How does a small protein take hold of a surface that mixes exposed backbone, oily side chains and charges of both signs? Each polar group it covers loses water and needs a new partner, while each nonpolar patch calls for a matching shape. That is the problem posed by this site on a DUF6968 domain-containing protein from Alphaproteobacteria.

The target sequence: MAFVERTFSAPEGEVLAHFEAPYLAPGGEYRCRWRIQWPDRISSQETAGIDSIQALMLAMRRARLDLEQSDCLKAGTLTYLDQTDLDLPPGWGLGPLYDSGRPPVE

The starting minibinder, 91 residues long: SNIEIKVRISQEGEVKVVEIKVTSEEFVVRIRVNIKKDLVHAVIPEGERVVEAVLPKDVAENFLKEKLSEFLPGKPKVVEELLKIIMKEVN

Co-folded model of the target and the binder:
Amino acid sequence: MAFVERTFSAPEGEVLAHFEAPYLAPGGEYRCRWRIQWPDRISSQETAGIDSIQALMLAMRRARLDLEQSDCLKAGTLTYLDQTDLDLPPGWGLGPLYDSGRPPVE
Amino acid sequence: SNIEIKVRISQEGEVKVVEIKVTSEEFVVRIRVNIKKDLVHAVIPEGERVVEAVLPKDVAENFLKEKLSEFLPGKPKVVEELLKIIMKEVN
Repeated sequence: MAFVERTFSAPEGEVLAHFEAPYLAPGGEYRCRWRIQWPDRISSQETAGIDSIQALMLAMRRARLDLEQSDCLKAGTLTYLDQTDLDLPPGWGLGPLYDSGRPPVE
Repeated sequence: SNIEIKVRISQEGEVKVVEIKVTSEEFVVRIRVNIKKDLVHAVIPEGERVVEAVLPKDVAENFLKEKLSEFLPGKPKVVEELLKIIMKEVN
């Protein structure tokens, strides 16, 4: 069940990003499940953070990165409010803990 | 079947970067762990999806064991070796 969500437009149909409510795992970390429902496929995975805000932020960041790697965004056809700016937390620029070791992106 | 594990360790400012590539005939797995003070940022691809976490050192080990075991079912010796490599650098 989605806690928060956003719909994007693509040529093949709507693309829906779902984020479930962060939860406290037995090990003491918070986890957040994210899902991107494409017209022809579903991407889904879980993130973990020190608190519920971080788990959710990481999930949104992961979803942003997954969308950015899509052929639709590279072609300029994946939009939110008729813009290619997806208005999700940035995939990069969060600081060296997150950004180190990543290859350059275009 | 043979499994190769290649490890690259580097330092980018205050962040230690551990990159691991596990290769076999049937799969390639890449793991990146960034370490800054008490915090561990881990990224583990699973097919076309990625597991990502930011956790304190002591919580990170248990999380990584769980996720690597899920990703490499039936390969507990490989999981144990990967954890030893990663946790050696987290200290």

All structures and changes in binding here are a computer model's predictions, and none is measured.

Binder strand 5 pairs with the target strand around A48, while strands 1 to 4 meet the target stretch from P96 to G101. Binder helix 1 lies by target R31. Mutations are always in the binder, and each mutant is built from and compared with the baseline, the best design so far.

Is E52K expected to be affinity-enhancing or affinity-reducing?

Prediction: strongly reducing. Binder E52, on strand 5, pairs its backbone with target A48, rests against L58 and forms salt bridges with R61 and R62. Lysine brings a positive charge to those arginines, probably replacing attraction with repulsion. The model cannot place this mutant reliably, and the starting design remains the baseline.

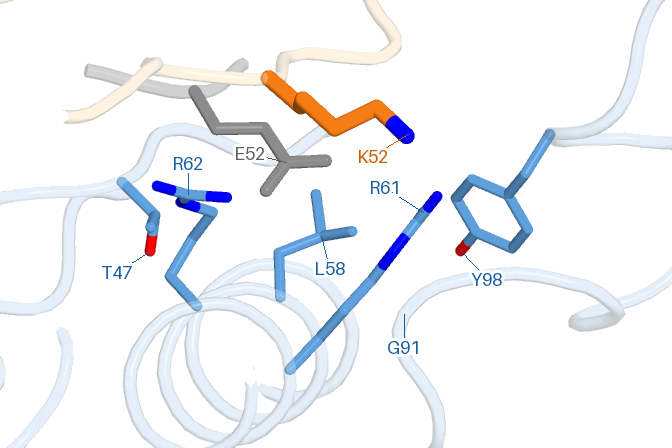
E52K near target L58, R61 and R62, with the old side chain gray, the new one orange and target residues blue. Here and below, any dashes link polar atoms that lie close in one sampled model; only those that persist from model to model count as bonds in the text.

Does E48K with E52L make this a weaker binder?

Prediction: yes, weaker. Binder loop residue E48 only grazes target D66. Leucine at 52 could suit target L58 but cannot form salt bridges, a plausible cause of the decline. The binding mode is uncertain, the mutations cannot be separated, and neither is kept.

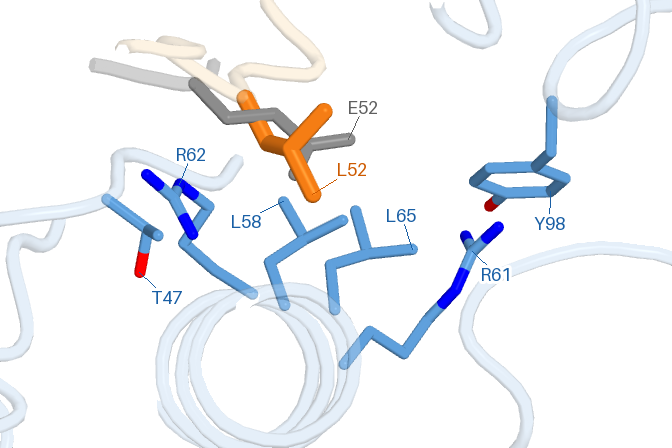
E52L near target L58, R61 and R62.

Good or bad for binding: E19L with R32F?

Prediction: neither. On strand 3, binder R32 hydrogen-bonds to the backbone of target S100. Phenylalanine gives up that bond but lies against S100 and G101, which may compensate. On strand 2, position 19 goes from slight contact with target G101 to nothing persistent. The baseline stays.

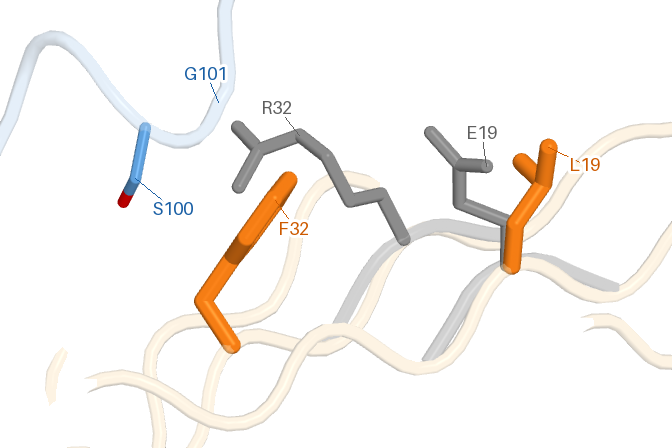
R32F and E19L by target S100 and G101, with the old binder laid onto the new pose.

Can V54Y be regarded as beneficial for engaging the target?

Prediction: no, it is detrimental. Binder V54, on strand 5, pairs its backbone with target A48 and I50 and nestles among Q54, L58 and Y98. Tyrosine keeps the pairing but trades L58 for L97, while binder V15 and V17 lose contact with target S100. The ring may be too bulky to let the neighbouring sheet settle, and valine stays.

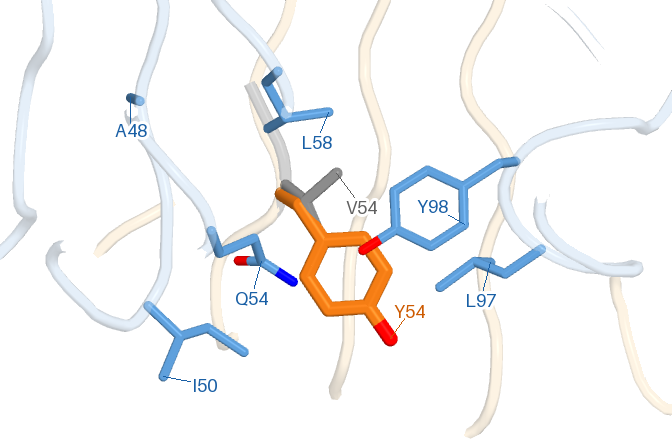
V54Y among target Q54, L58, L97 and Y98.

How would you categorise V54I: affinity-enhancing, affinity-reducing or affinity-neutral?

Prediction: affinity-neutral. Isoleucine preserves valine's contacts and also reaches target L97. Both side chains branch at the beta carbon, a shape that suits strands. The extra carbon apparently fits without adding much, so the baseline is unchanged.

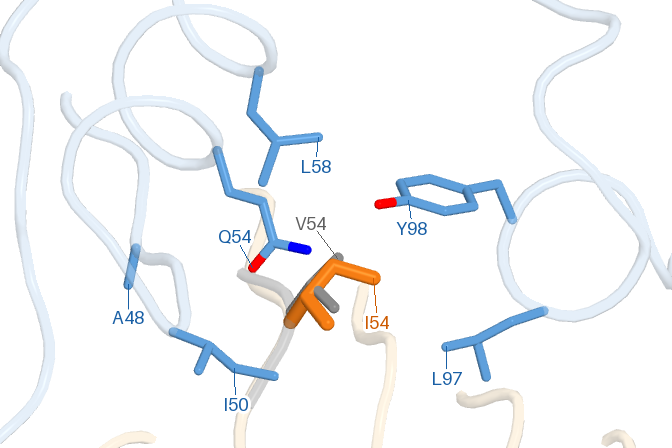
V54I among target Q54, L58, L97 and Y98.

What's the effect of V51T on binding?

Prediction: neutral. Binder V51, on strand 5, leans on target Q45, whereas the similarly shaped but polar threonine only brushes Q45 and E46. Some binder contacts with target S100 also fade, at no evident cost. The mutation is not adopted.

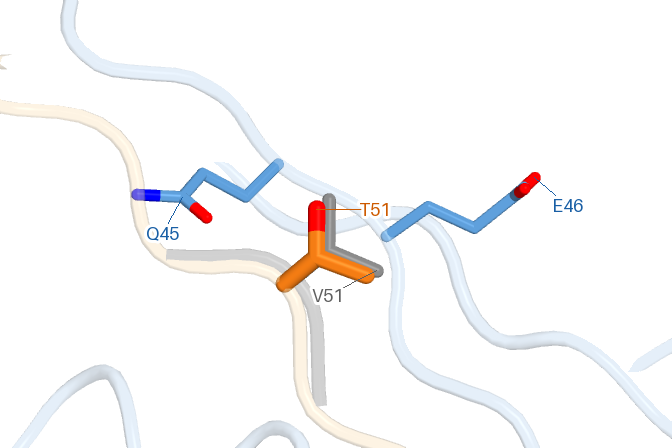
V51T beside target Q45 and E46.

Are V15I, E52M and A53K together expected to enhance or reduce affinity?

Prediction: expected to reduce it greatly. Binder V15, on strand 2, touches target P96 and S100, and binder A53 sits against target A48. Both grow larger as position 52 loses its charge. Crowding and lost salt bridges could each contribute, but no dependable complex emerges to show which. All are discarded.

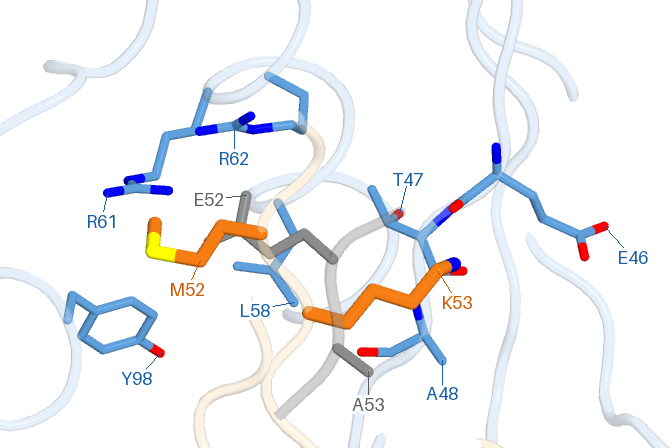
E52M and A53K near target A48, R61 and R62, with the mutant laid onto the earlier design's pose.

Do K36L, H41F and A53S make this a weaker binder?

Prediction: no, a stronger one. On strand 3, leucine settles against target L97, which lysine hardly reached. On strand 4, phenylalanine gives up histidine's hydrogen bond to the L97 backbone but keeps contact with L97 and Y98. Serine stays against target A48, and binder E48 gains a salt bridge with target R41. A more nonpolar cover for L97 and Y98 may explain the gain, though no mutation can be credited alone. This mutant becomes the baseline.

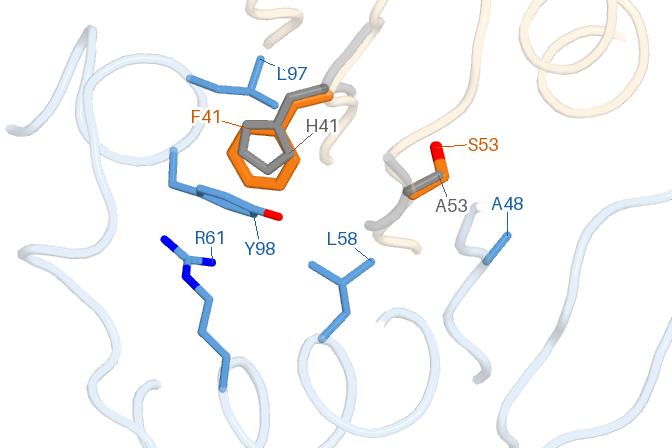
H41F and A53S with target A48, L97 and Y98.

Good or bad for binding: E52N, L55M and F71L?

Prediction: very bad. Binder L55, on strand 5, touches target E29, A48 and G49, while F71 in helix 1 skims Q45. Asparagine at 52 is shorter than glutamate and uncharged. Losing the salt bridges is again a likely factor, but the model finds no convincing arrangement to inspect. The baseline holds.

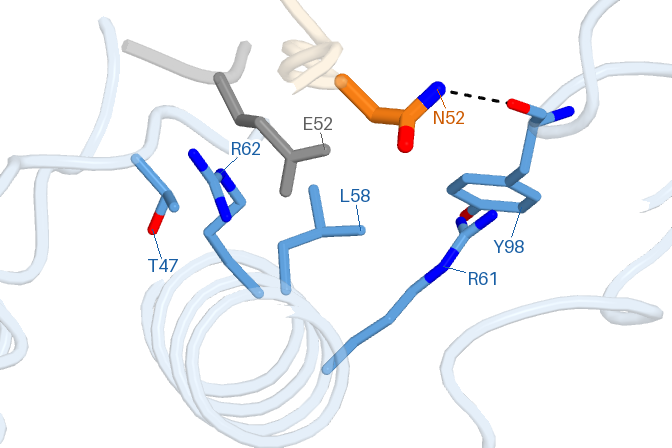
E52N near target R61 and R62.

Can P45R be regarded as beneficial for engaging the target?

Prediction: yes, it is beneficial. Binder P45, on strand 4, has no lasting contact with the target. Arginine forms a salt bridge with target D66, despite approaching the positive R62, and binder E52 gains backbone pairing with target E46. Either the new charge or release from proline's backbone constraint could be responsible. P45R joins the baseline.

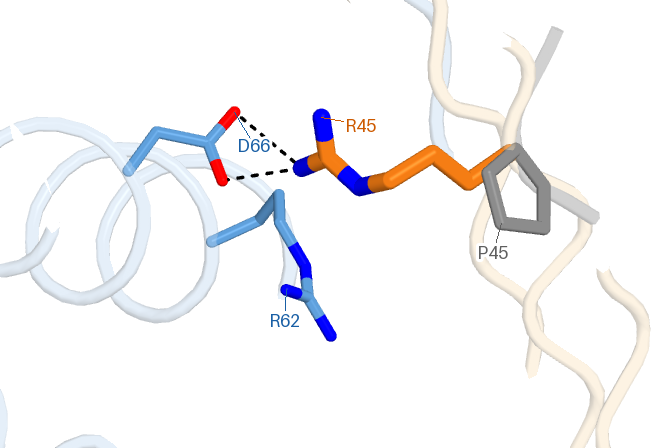
P45R near target R62 and D66.

Which category fits E12P, V15T and R32P together: affinity-enhancing, affinity-reducing or affinity-neutral?

Prediction: severely affinity-reducing. These positions on strands 1 to 3 all meet target S100, with E12 also hydrogen-bonding to the G101 backbone. Proline lacks a backbone NH and often disrupts sheets, so this face may be distorted. No trustworthy placement is found, and the mutant is dropped.

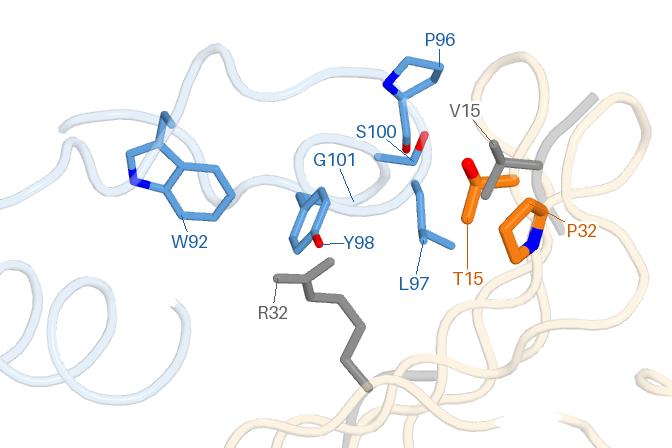
R32P and V15T near target P96, S100 and G101, with the mutant laid onto the earlier design's pose.

What's the effect of L39K with P56K on binding?

Prediction: positive. On strand 4, K39 keeps leucine's contact with target L97 and adds I50. On strand 5, K56 touches target I50 as proline did. Binder V54 sits closer against I50, although the bridge from binder R45 to target D66 disappears. Lysine's long hydrocarbon stem can cover a nonpolar residue while its charge stays in water, which may be the advantage here. Both mutations enter the baseline.

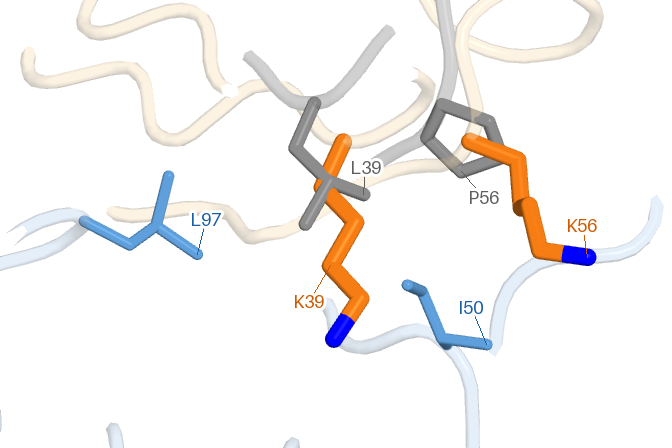
L39K and P56K with target I50 and L97.

Is R49N with V54T expected to be affinity-enhancing or affinity-reducing?

Prediction: expected to be neither. On strand 5, N49 hydrogen-bonds to target Q45, which arginine scarcely meets in the baseline. T54 retains the backbone pairing but loses target L58 and Y98. The changes may offset each other, or valine's compact, branched shape may matter more than those contacts. Neither is carried forward.

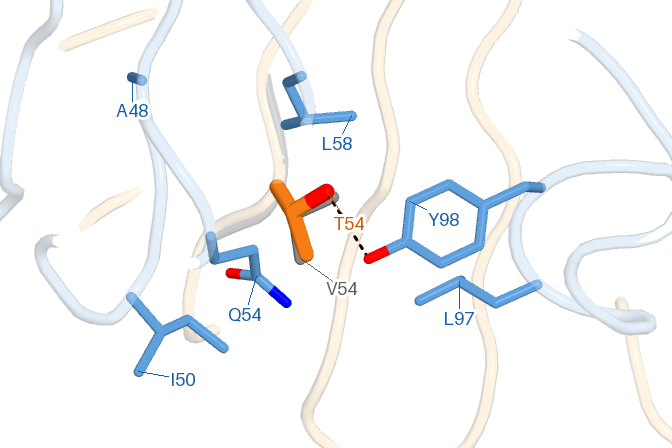
V54T near target I50, Q54, L58 and Y98.

Do R32K, S53G and L55I make this a weaker binder?

Prediction: yes, weaker. K32 reproduces arginine's contacts with target S100 and G101. However, G53 nearly loses touch with target A48, as I55 does with E29, and binder F63 leaves target R31. This suggests loosening around strand 5, where flexible glycine is a poor strand former. The baseline is retained.

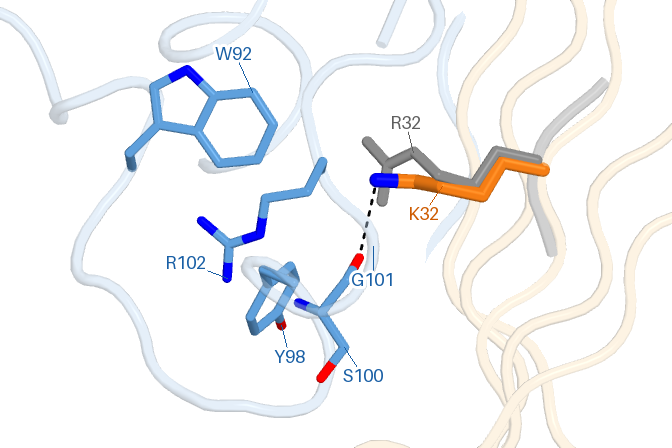
R32K beside target S100 and G101.

Good or bad for binding: F41Y, V50A and E66I?

Prediction: very bad. Y41 still meets target L97 and Y98 and adds a hydrogen bond to R61. On strand 5, A50 loses valine's contact with target R62 and its backbone bond to Q45. In helix 1, I66 forfeits the salt bridge to target R31. These losses may outweigh the new bond, and the mutant is set aside.

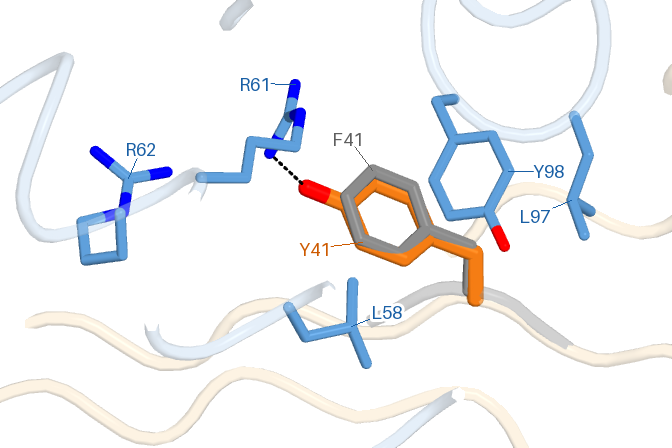
F41Y near target R61, L97 and Y98.

Can L36Y with F41L be regarded as beneficial for engaging the target?

Prediction: no, it is highly detrimental. Both positions let go of target L97, with Y36 just brushing P96 and D99, and L41 just reaching Y98. Binder E12 and V15 lose contacts too. The side chains remain largely nonpolar, so the problem appears to be shape. L36 and F41 stay.

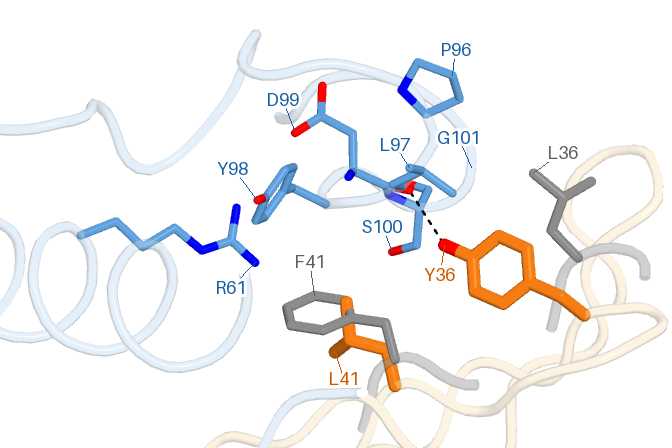
F41L and L36Y near target P96, L97, Y98 and D99.

Would you categorise R32T as affinity-enhancing, affinity-reducing or affinity-neutral?

Prediction: affinity-reducing. Threonine loses both the hydrogen bond to target S100 and the contact with G101. It is probably too short, since the larger phenylalanine and lysine both reach these residues. Arginine is kept.

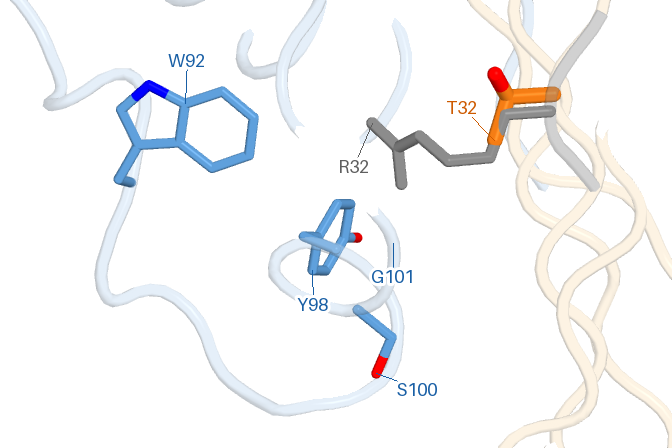
R32T near target S100 and G101.

What's the effect of R45D, V50T and F63G on binding?

Prediction: strongly negative. D45 removes a positive charge near target R62 but finds no partner, and T50 keeps R62 while losing the backbone bond to Q45. In helix 1, G63 strips away a ring that touches target E29, R31 and A48, and binder V54 unpairs from target I50. The missing ring is a plausible cause, though it is not isolated. The baseline stands.

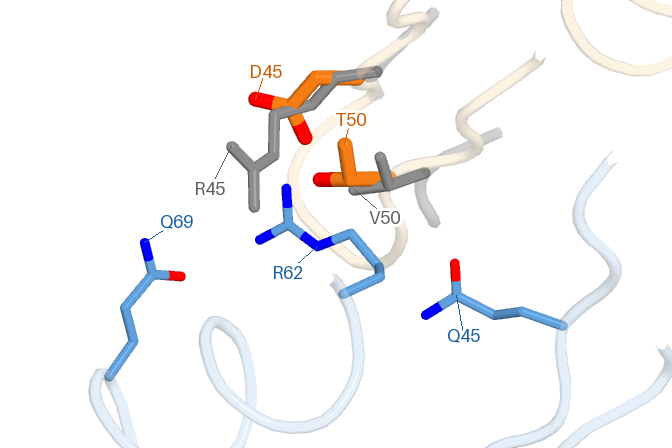
V50T and R45D near target Q45, R62 and Q69.

Is R32I with N34P expected to enhance or reduce affinity?

Prediction: expected to reduce it sharply. Binder N34, on strand 3, hydrogen-bonds to the backbone of target L97 and S100. Proline cannot supply these bonds, and I32 loses arginine's bond as well. The binder shifts, bringing P34 against target L94 and Y98, probably because those anchors are gone. Neither mutation is retained.

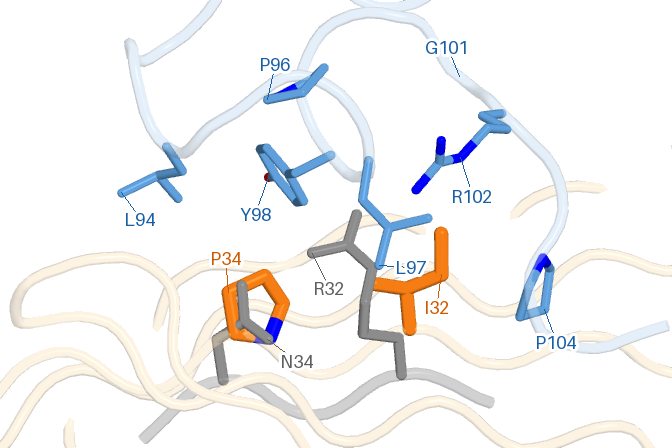
N34P and R32I near target L94, L97, Y98 and R102.

The best design carries K36L, L39K, H41F, P45R, A53S and P56K. It is predicted to bind far better than the start, with a confidently modelled interface.

Its sequence: SNIEIKVRISQEGEVKVVEIKVTSEEFVVRIRVNILKDKVFAVIREGERVVESVLKKDVAENFLKEKLSEFLPGKPKVVEELLKIIMKEVN

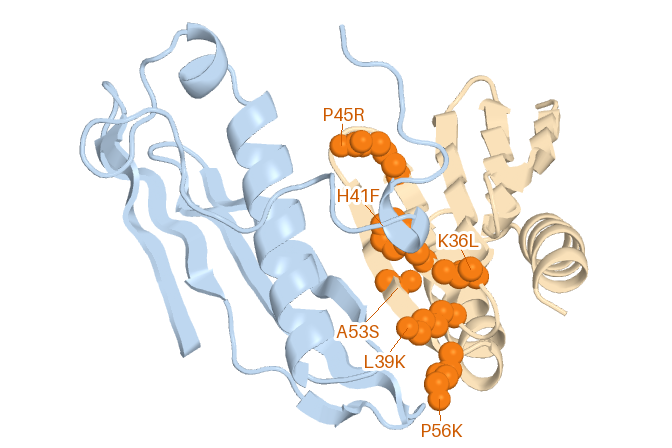
The final complex, with the target pale blue, the binder pale orange and side chains that differ from the start as orange spheres.

What does this target want from a binder? The predictions favor a strand that pairs with target A48 and I50, with glutamate at binder position 52 facing target R61 and R62 and a compact, branched side chain at 54. They favor binder L36 and F41 together over target L97 and Y98, and lysines at 39 and 56 beside target I50. Binder N34 and a far-reaching side chain at 32 hold the target stretch from L97 to G101. Arginine is preferred to proline at 45, although its salt bridge does not persist. Binder F63 and E66 by target R31 appear worth preserving, on evidence from combined mutations only.

The predictions argue against reversing or removing the charge at binder position 52, placing tyrosine at 54 or shortening 32 to threonine. Less directly, they warn against prolines in the strands facing target S100 and glycine at binder position 53 or 63.